# Side-chain changes in a minibinder against a molybdopterin synthase sulfur carrier subunit

The target is the molybdopterin synthase sulfur carrier subunit of a Gemmatimonadota bacterium, and the binder is a helical protein of 94 residues.

Target sequence: MSLRVQTLLFAAYRDLAGTGSVEVDLRDGATVADLVSALRSRGGGFARLPEQPAVAVNHRYARPDRPLSAGDEVALIPPVAGG

Starting binder sequence: MMSREEILNEIAKIAEEVIKELKEAKDEEEVRQIIIEGFLKIYEVLRKNDISDELKSELRSLLANIFMKYIKKESGEKGRNYLRALRILEEVIR

This is the structural model for those sequences.
């Protein structure tokens, strides 16, 4: 079985990807890290997304190894500029 | 459907809630979660409304005004957390 998840992209990520939202098909058991990899593999502007962005799943900060479920809302949170 | 004034008031409310929660945050994990929740709450307000470039500029100024009051009063980790929140929340409005 496979998963379809909606991924929200903001600010510079939206500009790079050319869209504020994209649906991603993933294998059953896929994680946040797998989602990011799948996004980057789409090529073009998506390949410029960072390898380890800050990610939220259903409004909660998510580690790269968090498993995804069908219907999850994923958001790539823009990095804090400077420090 | 929200008016300009209702949008400004709601964003201000979210910003004040973020600051209130950051005052009581115990660790980095809580700080991250508070900021992400605020970010996404603001996103939901903006998504549901037609936001002009002029209103976006007003909202960024509103956030800066609210957060800078608290940043100026705090040294150390709390001040850094307020600045971090401001920078991230501004990104949802861009």
């Amino acid at each position: 079985m496979s998963l379809r998840v909606q991924t929200l992209l903001f600010a510079a990520y939206r500009d790079l990807a050319g869209t504020g939202s994209v649906e991603v098909d993933l294998r059953d058991g896929a994680t946040v890290a797998d989602l990011v990899s799948a996004l980057r593999s789409r090529g073009g502007g998506f390949a410029r997304l960072p390898e380890q962005p800050a990610v939220a799943v259903n409004h909660r900060y998510a580690r790269p190894d968090r498993p995804l479920s069908a219907g999850d809302e994923v958001a790539l949170i823009p990095p804090v500029a400077g420090g | 459907m929200m008016s300009r004034e209702e949008i400004l008031n709601e964003i201000a409310k979210i910003a004040e809630e973020v600051i209130k929660e950051l005052k009581e945050a115990k660790d980095e994990e809580e700080v991250r979660q508070i900021i992400i929740e605020g970010f996404l709450k603001i996103y939901e307000v903006l998504r549901k409304n037609d936001i002009s470039d002029e209103l976006k500029s007003e909202l960024r100024s509103l956030l800066a005004n609210i957060f800078m009051k608290y940043i100026k009063k705090e040294s150390g980790e709390k001040g850094r957390n307020y600045l971090r929140a401001l920078r991230i929340l501004e990104e949802v409005i861009r």

The site on the target combines strand residues such as Leu8 and Ala75 with loops bearing Phe10, Ala11 and the His59, Arg60 and Tyr61 stretch. It continues along the C-terminal tail, Ile77 to Gly83. The starting binder meets this surface with helices 2 and 4.

All structures are computed, and each effect on binding is a prediction from the modelled interface rather than a measurement. Each variant is built on, and compared with, the running best, initially the starting design.

## Variant 1: Q33N

Q33N is predicted to leave the interaction with the target essentially unchanged. Gln33, in binder helix 2, hydrogen-bonds to the backbone of target His59 and Tyr61 and rests against target Arg60. The shorter asparagine keeps only the bond to Tyr61, which suggests that the other contacts add little. The starting design remains the running best.

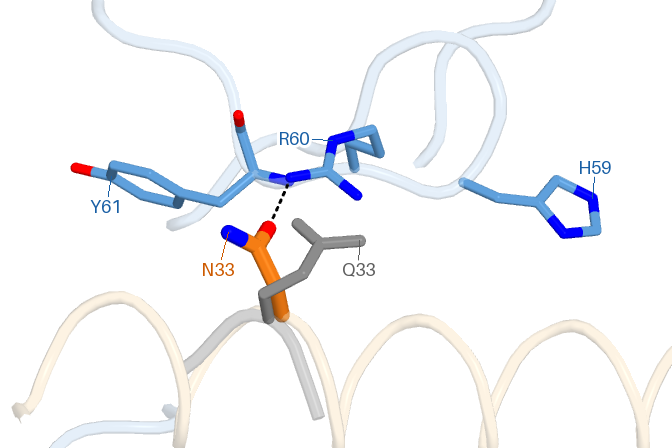
Q33N near target His59, Arg60 and Tyr61, with the old side chain gray, the new one orange and target residues blue. These views use one predicted model apiece and draw its polar contacts as dashes; a bond that most other predictions lack is treated as absent in the text.

## Variant 2: Y43V

Predicted engagement of the target falls sharply with Y43V. Binder Tyr43, in helix 2, lies against target Leu8 and Phe10. Valine is also hydrophobic but probably too short to cover this pair, and the variant has no reliable modelled placement. Tyr43 stays.

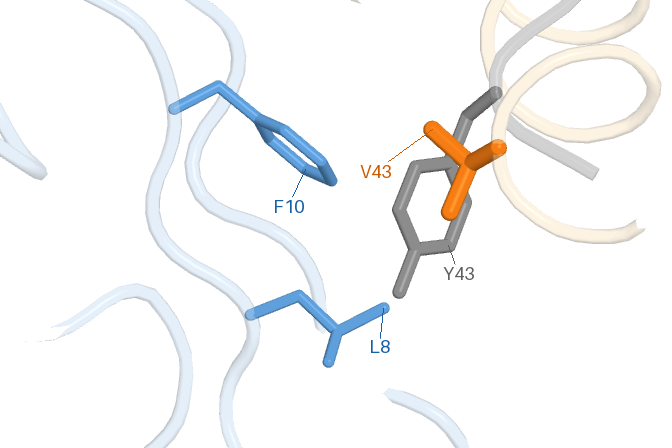
Y43V beside target Leu8 and Phe10.

## Variant 3: I36M

The computed effect of I36M on binding is strongly unfavorable. Binder Ile36, in helix 2, sits against target Tyr61 and Ile77. With methionine the complex cannot be modelled with confidence, so it is only an inference that a compact, branched side chain fits better than a long, flexible one. Ile36 is retained.

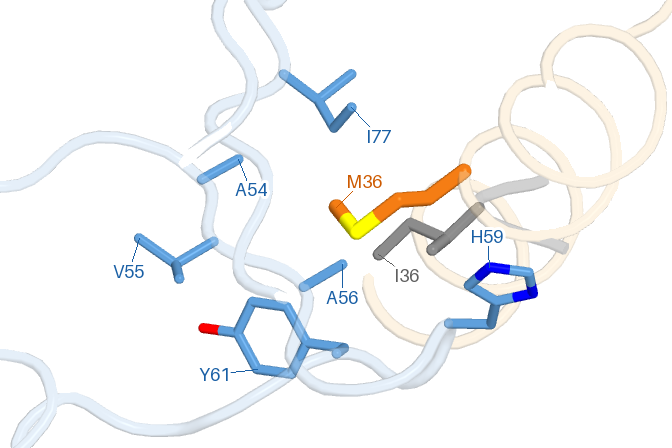
I36M with target Ala54, Val55, Ala56, His59, Tyr61 and Ile77.

## Variant 4: L40D+R94I

For L40D+R94I, the prediction is greatly reduced binding. Binder Leu40, in helix 2, contacts target Phe10 and His59, while the binder's terminal Arg94 only grazes target Arg14. No dependable arrangement emerges for the variant. Burying a carboxylate near a phenyl ring is a plausible cause, although the mutations are not separated here. Neither is kept.

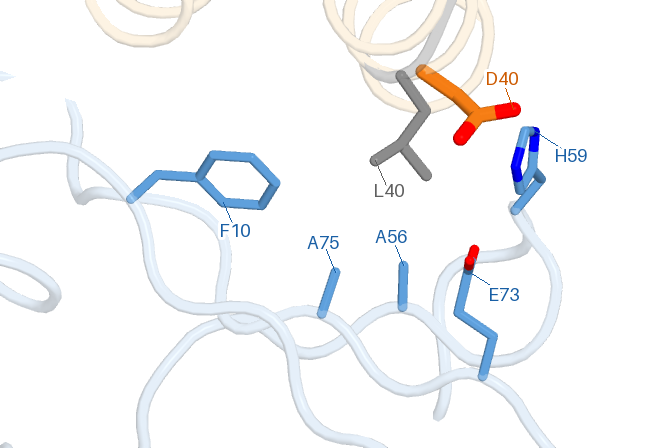
L40D, with the variant laid onto the earlier design's pose, near target Phe10, His59, Glu73 and Ala75.

## Variant 5: L40M+E91K

L40M+E91K probably brings a gain in affinity, according to the prediction. Binder Met40 keeps the leucine's contact with target His59 and exchanges target Phe10 for Ala75. In binder helix 4, Lys91 touches target Ala11 and Pro78 as the glutamate does, but also reaches Gly83 and hydrogen-bonds to the backbone of Pro79 and Val80. A lysine amine can donate to backbone carbonyls, which a glutamate carboxylate cannot.

Elsewhere, binder Glu37 gains a salt bridge with target Arg60 and binder Glu44 settles against target His59, while binder Gln33 gives up its bond to the His59 backbone. The gain cannot be assigned to either mutation alone, and both enter the running best.

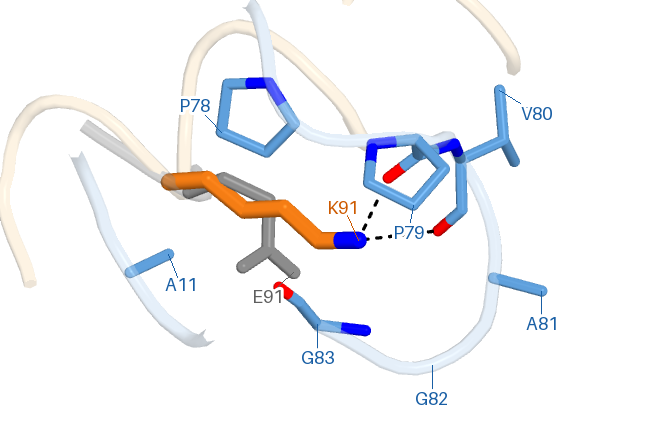
E91K with target Ala11 and the tail from Pro78 to Gly83.

## Variant 6: R32M

With R32M, the binder is predicted to rank above the running best. Arginine and methionine at this helix 2 position both lie against target Tyr61, so the direct contact does not explain the difference. Binder Glu29 and Gln33 now also touch that ring, with Gln33 leaving target Arg60. An uncharged side chain may let the helix sit more snugly by a loop that already carries Arg60 and Arg63. R32M is carried forward.

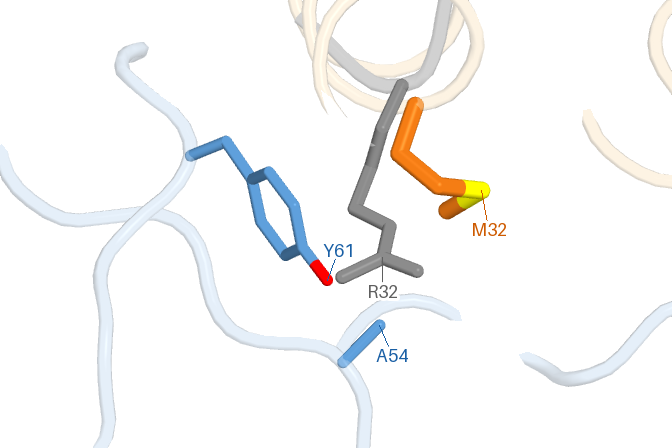
R32M beside target Ala54 and Tyr61.

## Variant 7: Q33N+R87E

Q33N+R87E is expected to weaken the interaction with the target. Binder Asn33 preserves the glutamine's backbone hydrogen bond and ring contact with target Tyr61. In helix 4, binder Arg87 leans on target Val80, which the shorter glutamate hardly reaches. Since Q33N alone is neutral in the starting design, R87E is the likelier cause, although the background differs. Both are dropped.

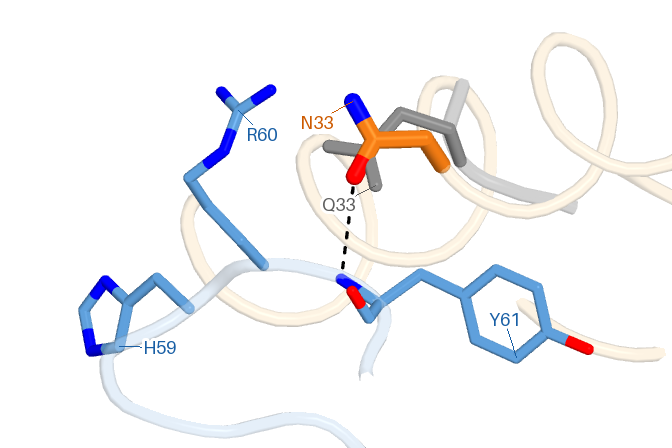
Q33N with target His59, Arg60 and Tyr61.

## Variant 8: K91I

Modelled engagement of the target wanes severely with K91I. Of the lysine's partners, binder Ile91 keeps only target Pro78, and it cannot hydrogen-bond to the tail backbone. Binder Phe39 and Arg84 also lose touch with target Pro78 and Val80, respectively. The lysine therefore appears to help hold the tail against the binder, and it stays.

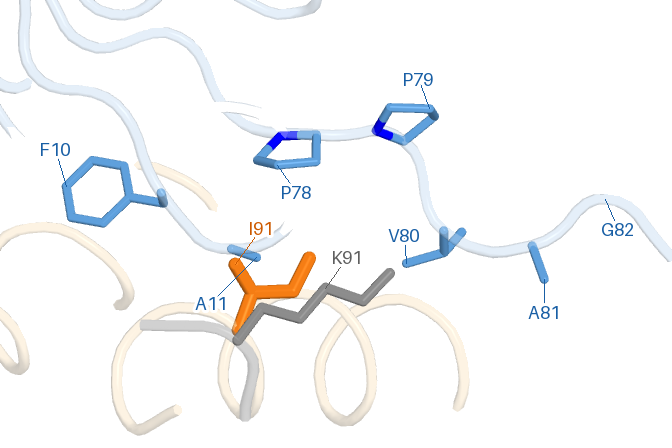
K91I with target Phe10, Ala11 and the tail from Pro78 to Gly82.

## Variant 9: R94Q

The predicted effect of R94Q is neutral for binding. In the running best, the binder's terminal Arg94 touches target Ala11 and hydrogen-bonds through its own backbone to target Arg14. Glutamine loses the Ala11 contact but keeps the bond, which needs no particular side chain. The running best is unchanged.

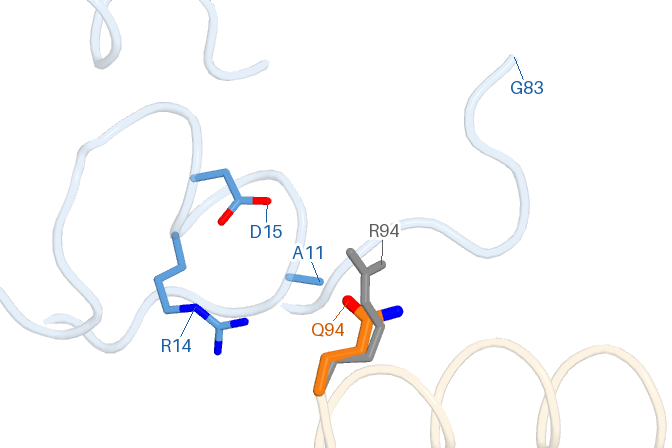
R94Q near target Ala11, Arg14, Asp15 and Gly83.

## Variant 10: I36M

On the current running best, the computed verdict on I36M is again much reduced binding. This time the contacts can be read: binder Met36 keeps target Tyr61 and Ile77 and extends to Ala54, Val55 and Ala56, while binder Glu44 loses a hydrogen bond to target His59. Touching more of the target evidently need not help, and the longer side chain may crowd a space that isoleucine already fills. The mutation is discarded.

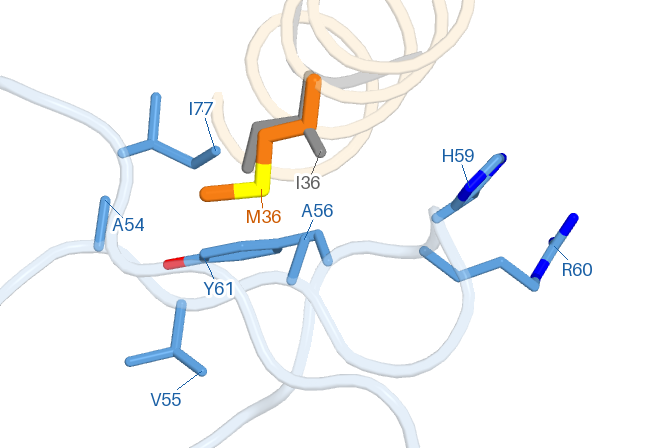
I36M among target Ala54, Val55, Ala56, Tyr61 and Ile77.

## Variant 11: E44Q+V92A

The prediction for E44Q+V92A points to a loss in affinity. In binder helix 2, Gln44 keeps the glutamate's contact and hydrogen bond with target His59 and removes a negative charge near target Glu73. In helix 4, alanine loses the hold of binder Val92 on target Phe10, and the bond from binder Arg94 to target Arg14 also disappears. Lost hydrophobic cover is the more plausible explanation, though V92A is not tested alone. Neither mutation is adopted.

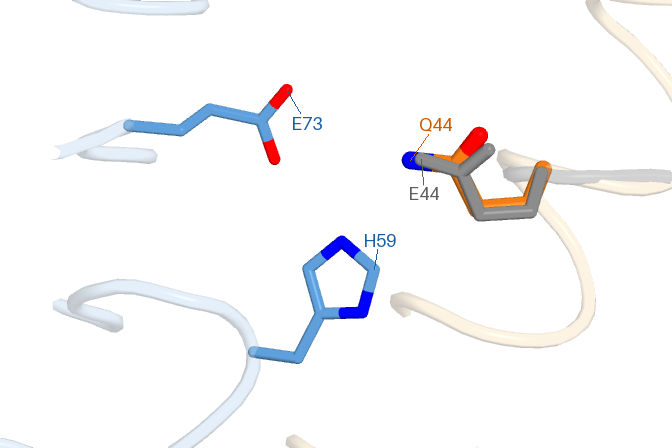
E44Q near target His59 and Glu73.

## Variant 12: K91L

With K91L, the binder likely ranks below the running best in predicted binding. Binder Leu91 retains target Ala11 and Pro78, which may explain why the loss is smaller than with isoleucine. The lysine's backbone hydrogen bonds and Gly83 contact are still missing, and binder Arg84 again leaves target Val80. Nonpolar contact alone seems insufficient, so Lys91 remains.

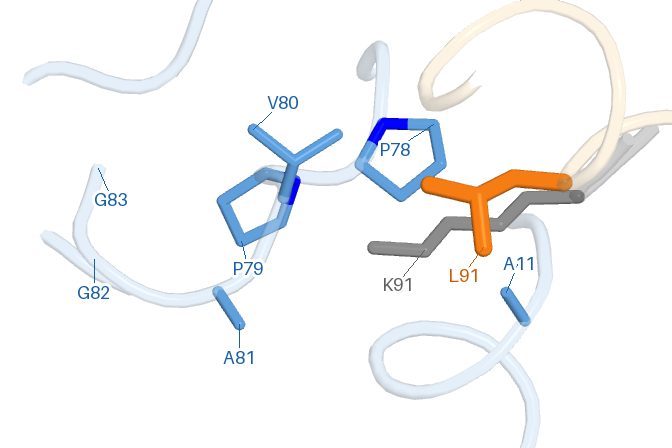
K91L with target Ala11 and the tail from Pro78 to Gly83.

## Variant 13: I36N+M40W

I36N+M40W is predicted to weaken the interaction greatly. Binder Asn36 trades nonpolar contact with target Tyr61 and Ile77 for a hydrogen bond to the His59 backbone. Binder Trp40 adds target Leu8 and Phe10 to the methionine's partners, His59 and Ala75. Meanwhile, binder Glu29 and Met32 leave target Tyr61, and Glu29 loses its salt bridge to target Arg63. The polar residue, the bulky ring or both may displace this end of helix 2. Neither is kept.

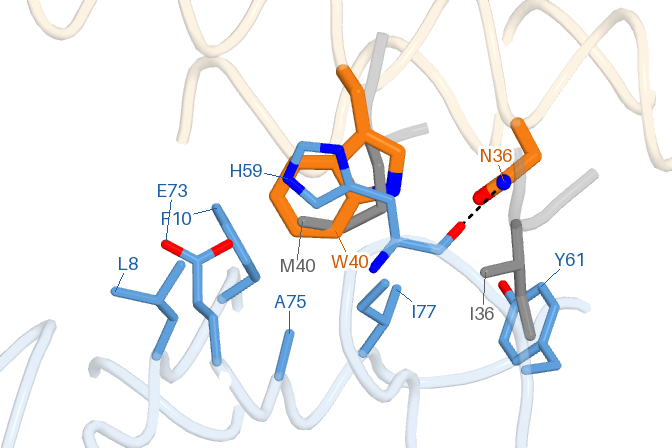
I36N+M40W with target Leu8, Phe10, His59, Tyr61, Ala75 and Ile77.

## Variant 14: I36H

Computed engagement of the target drops steeply with I36H. Binder His36 still meets target Tyr61 and Ile77 and adds Ala54, but binder Gln33 shifts from the Tyr61 ring to target Arg60, and binder Glu44 loses its hydrogen bond to target His59. A flat, polar ring probably suits this nonpolar space poorly. As with methionine, the result suggests that shape matters, and Ile36 stays.

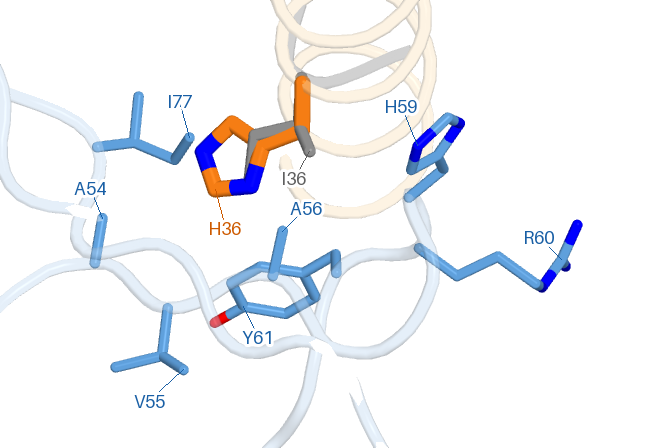
I36H among target Ala54, Ala56, His59, Arg60, Tyr61 and Ile77.

## Variant 15: I88L

The modelled effect of I88L is unfavorable for binding. Binder Ile88, in helix 4, contacts target Val80, and leucine additionally reaches Ile77 and Pro78. However, binder Lys91 loses its hydrogen bond to the Val80 backbone, and binder Arg94 its bond to target Arg14. Moving the branch point may shift the tail relative to the helix. Ile88 is retained.

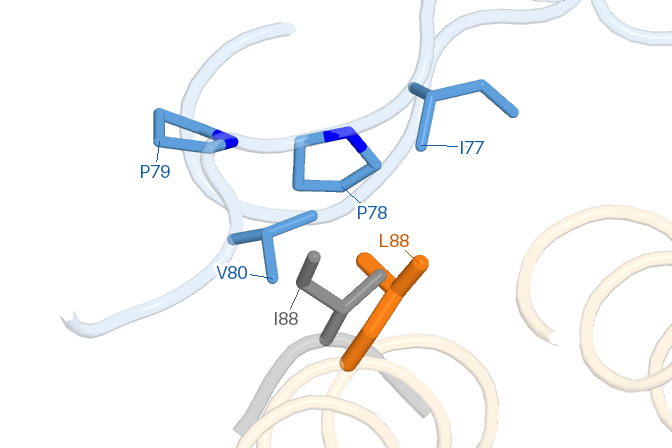
I88L beside target Ile77, Pro78, Pro79 and Val80.

## Variant 16: E37Q+F39H

The predicted verdict on E37Q+F39H is a large reduction in binding. In helix 2, binder Glu37 pairs with target Arg60, and binder Phe39 nestles against target Phe10, Ile77 and Pro78. The variant removes the charge from the former and makes the latter's ring polar, and its position on the target becomes uncertain. Either change could be responsible, and neither is carried forward.

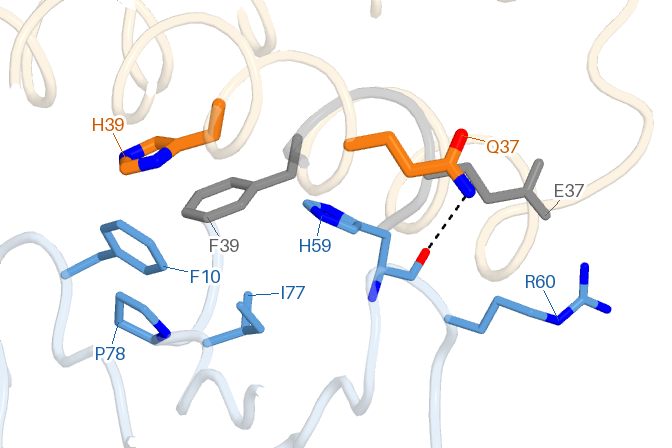
E37Q+F39H with target Phe10, His59, Arg60, Ile77 and Pro78.

## Variant 17: E29K+K91W

E29K+K91W reads as a large loss in predicted affinity. Binder Glu29, in helix 2, touches target Tyr61 and pairs with Arg63, whereas lysine cannot form that salt bridge and only brushes the ring. Binder Trp91 contacts target Ala11 and Pro78 without bonding to the tail backbone. Binder Gln33 and Val92 also slip off the rings of target Tyr61 and Phe10, respectively. Both ends of the interface suffer, so neither mutation can be singled out, and both are dropped.

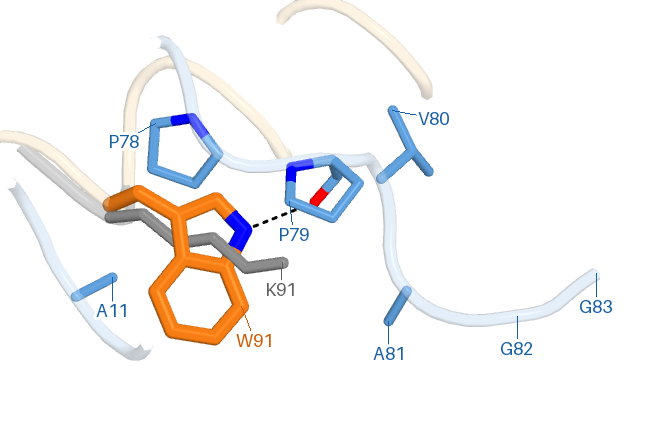
K91W with target Ala11 and the tail from Pro78 to Gly83.

## Variant 18: E44V

With E44V, the binder is expected to rank alongside the running best. Valine gives up the hydrogen bond and most of the contact with target His59. It also removes the like charge near target Glu73, which now forms a salt bridge with binder Arg47. These effects may cancel, and the running best is unchanged.

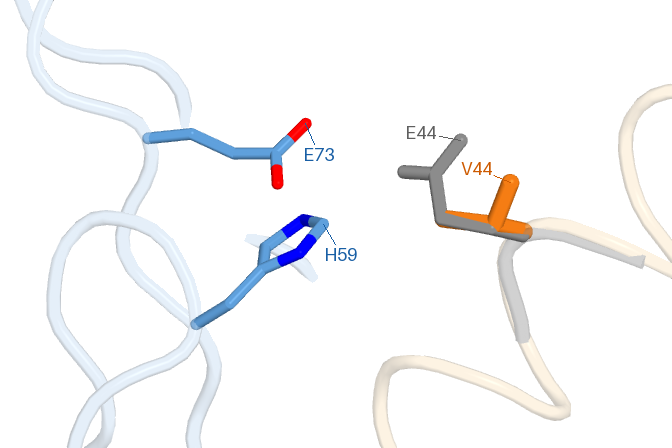
E44V near target His59 and Glu73.

## Variant 19: Q33F

Q33F is predicted to weaken the interaction with the target. Binder Phe33 touches the ring of target Tyr61 but cannot hydrogen-bond to its backbone, and new contacts from binder Ile36 and Met40 to target Ala56 do not compensate. Glutamine and asparagine both make that bond, which suggests that the position needs an amide. Gln33 stays.

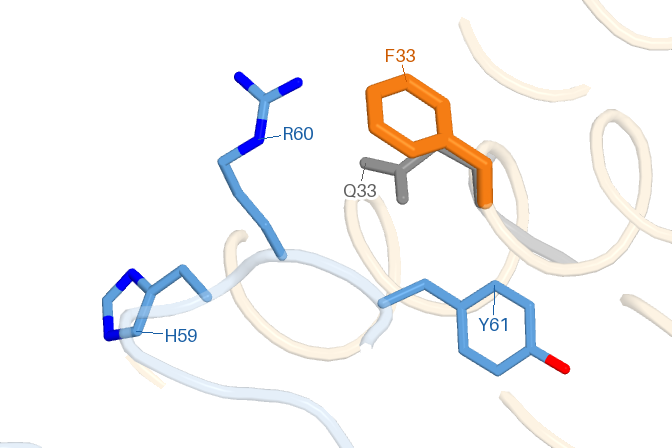
Q33F with target His59, Arg60 and Tyr61.

## The final design

The best design overall is variant 6, which carries R32M+L40M+E91K. It is predicted to bind far better than the starting design, and its interface is modelled with confidence.

Final binder sequence: MMSREEILNEIAKIAEEVIKELKEAKDEEEVMQIIIEGFMKIYEVLRKNDISDELKSELRSLLANIFMKYIKKESGEKGRNYLRALRILEKVIR

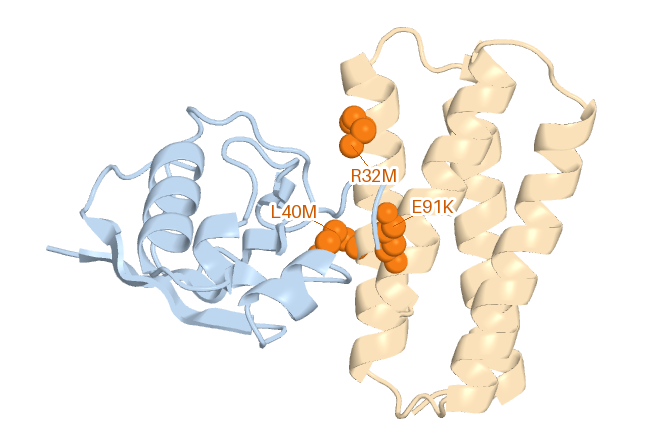
The final complex, with the target pale blue, the binder pale orange and side chains that differ from the start as orange spheres.

## What the target wants from a binder

The predictions favor a closely fitted nonpolar center on binder helix 2, with Ile36 against target Tyr61 and Ile77, and Tyr43 over target Leu8 and Phe10. Binder Phe39, Met40 and Val92 complete this surface, although they are varied only in pairs of mutations. Around target Tyr61, the predictions prefer methionine to arginine at binder position 32 and an amide at position 33. Binder Glu29 and Glu37 complement target Arg63 and Arg60, but their individual value is untested.

Along the target's tail, the predictions favor lysine at binder position 91, long enough to reach the backbone and able to donate hydrogen bonds, with Ile88 and probably Arg87 against target Val80. Binder positions 44 and 94 tolerate the single changes tried.

The changes to avoid are shrinking binder Tyr43, reshaping Ile36 or Ile88, replacing Lys91 or Gln33 with a hydrophobic residue, and probably placing polar groups in the nonpolar center. At this site, extra contacts do not by themselves improve predicted binding.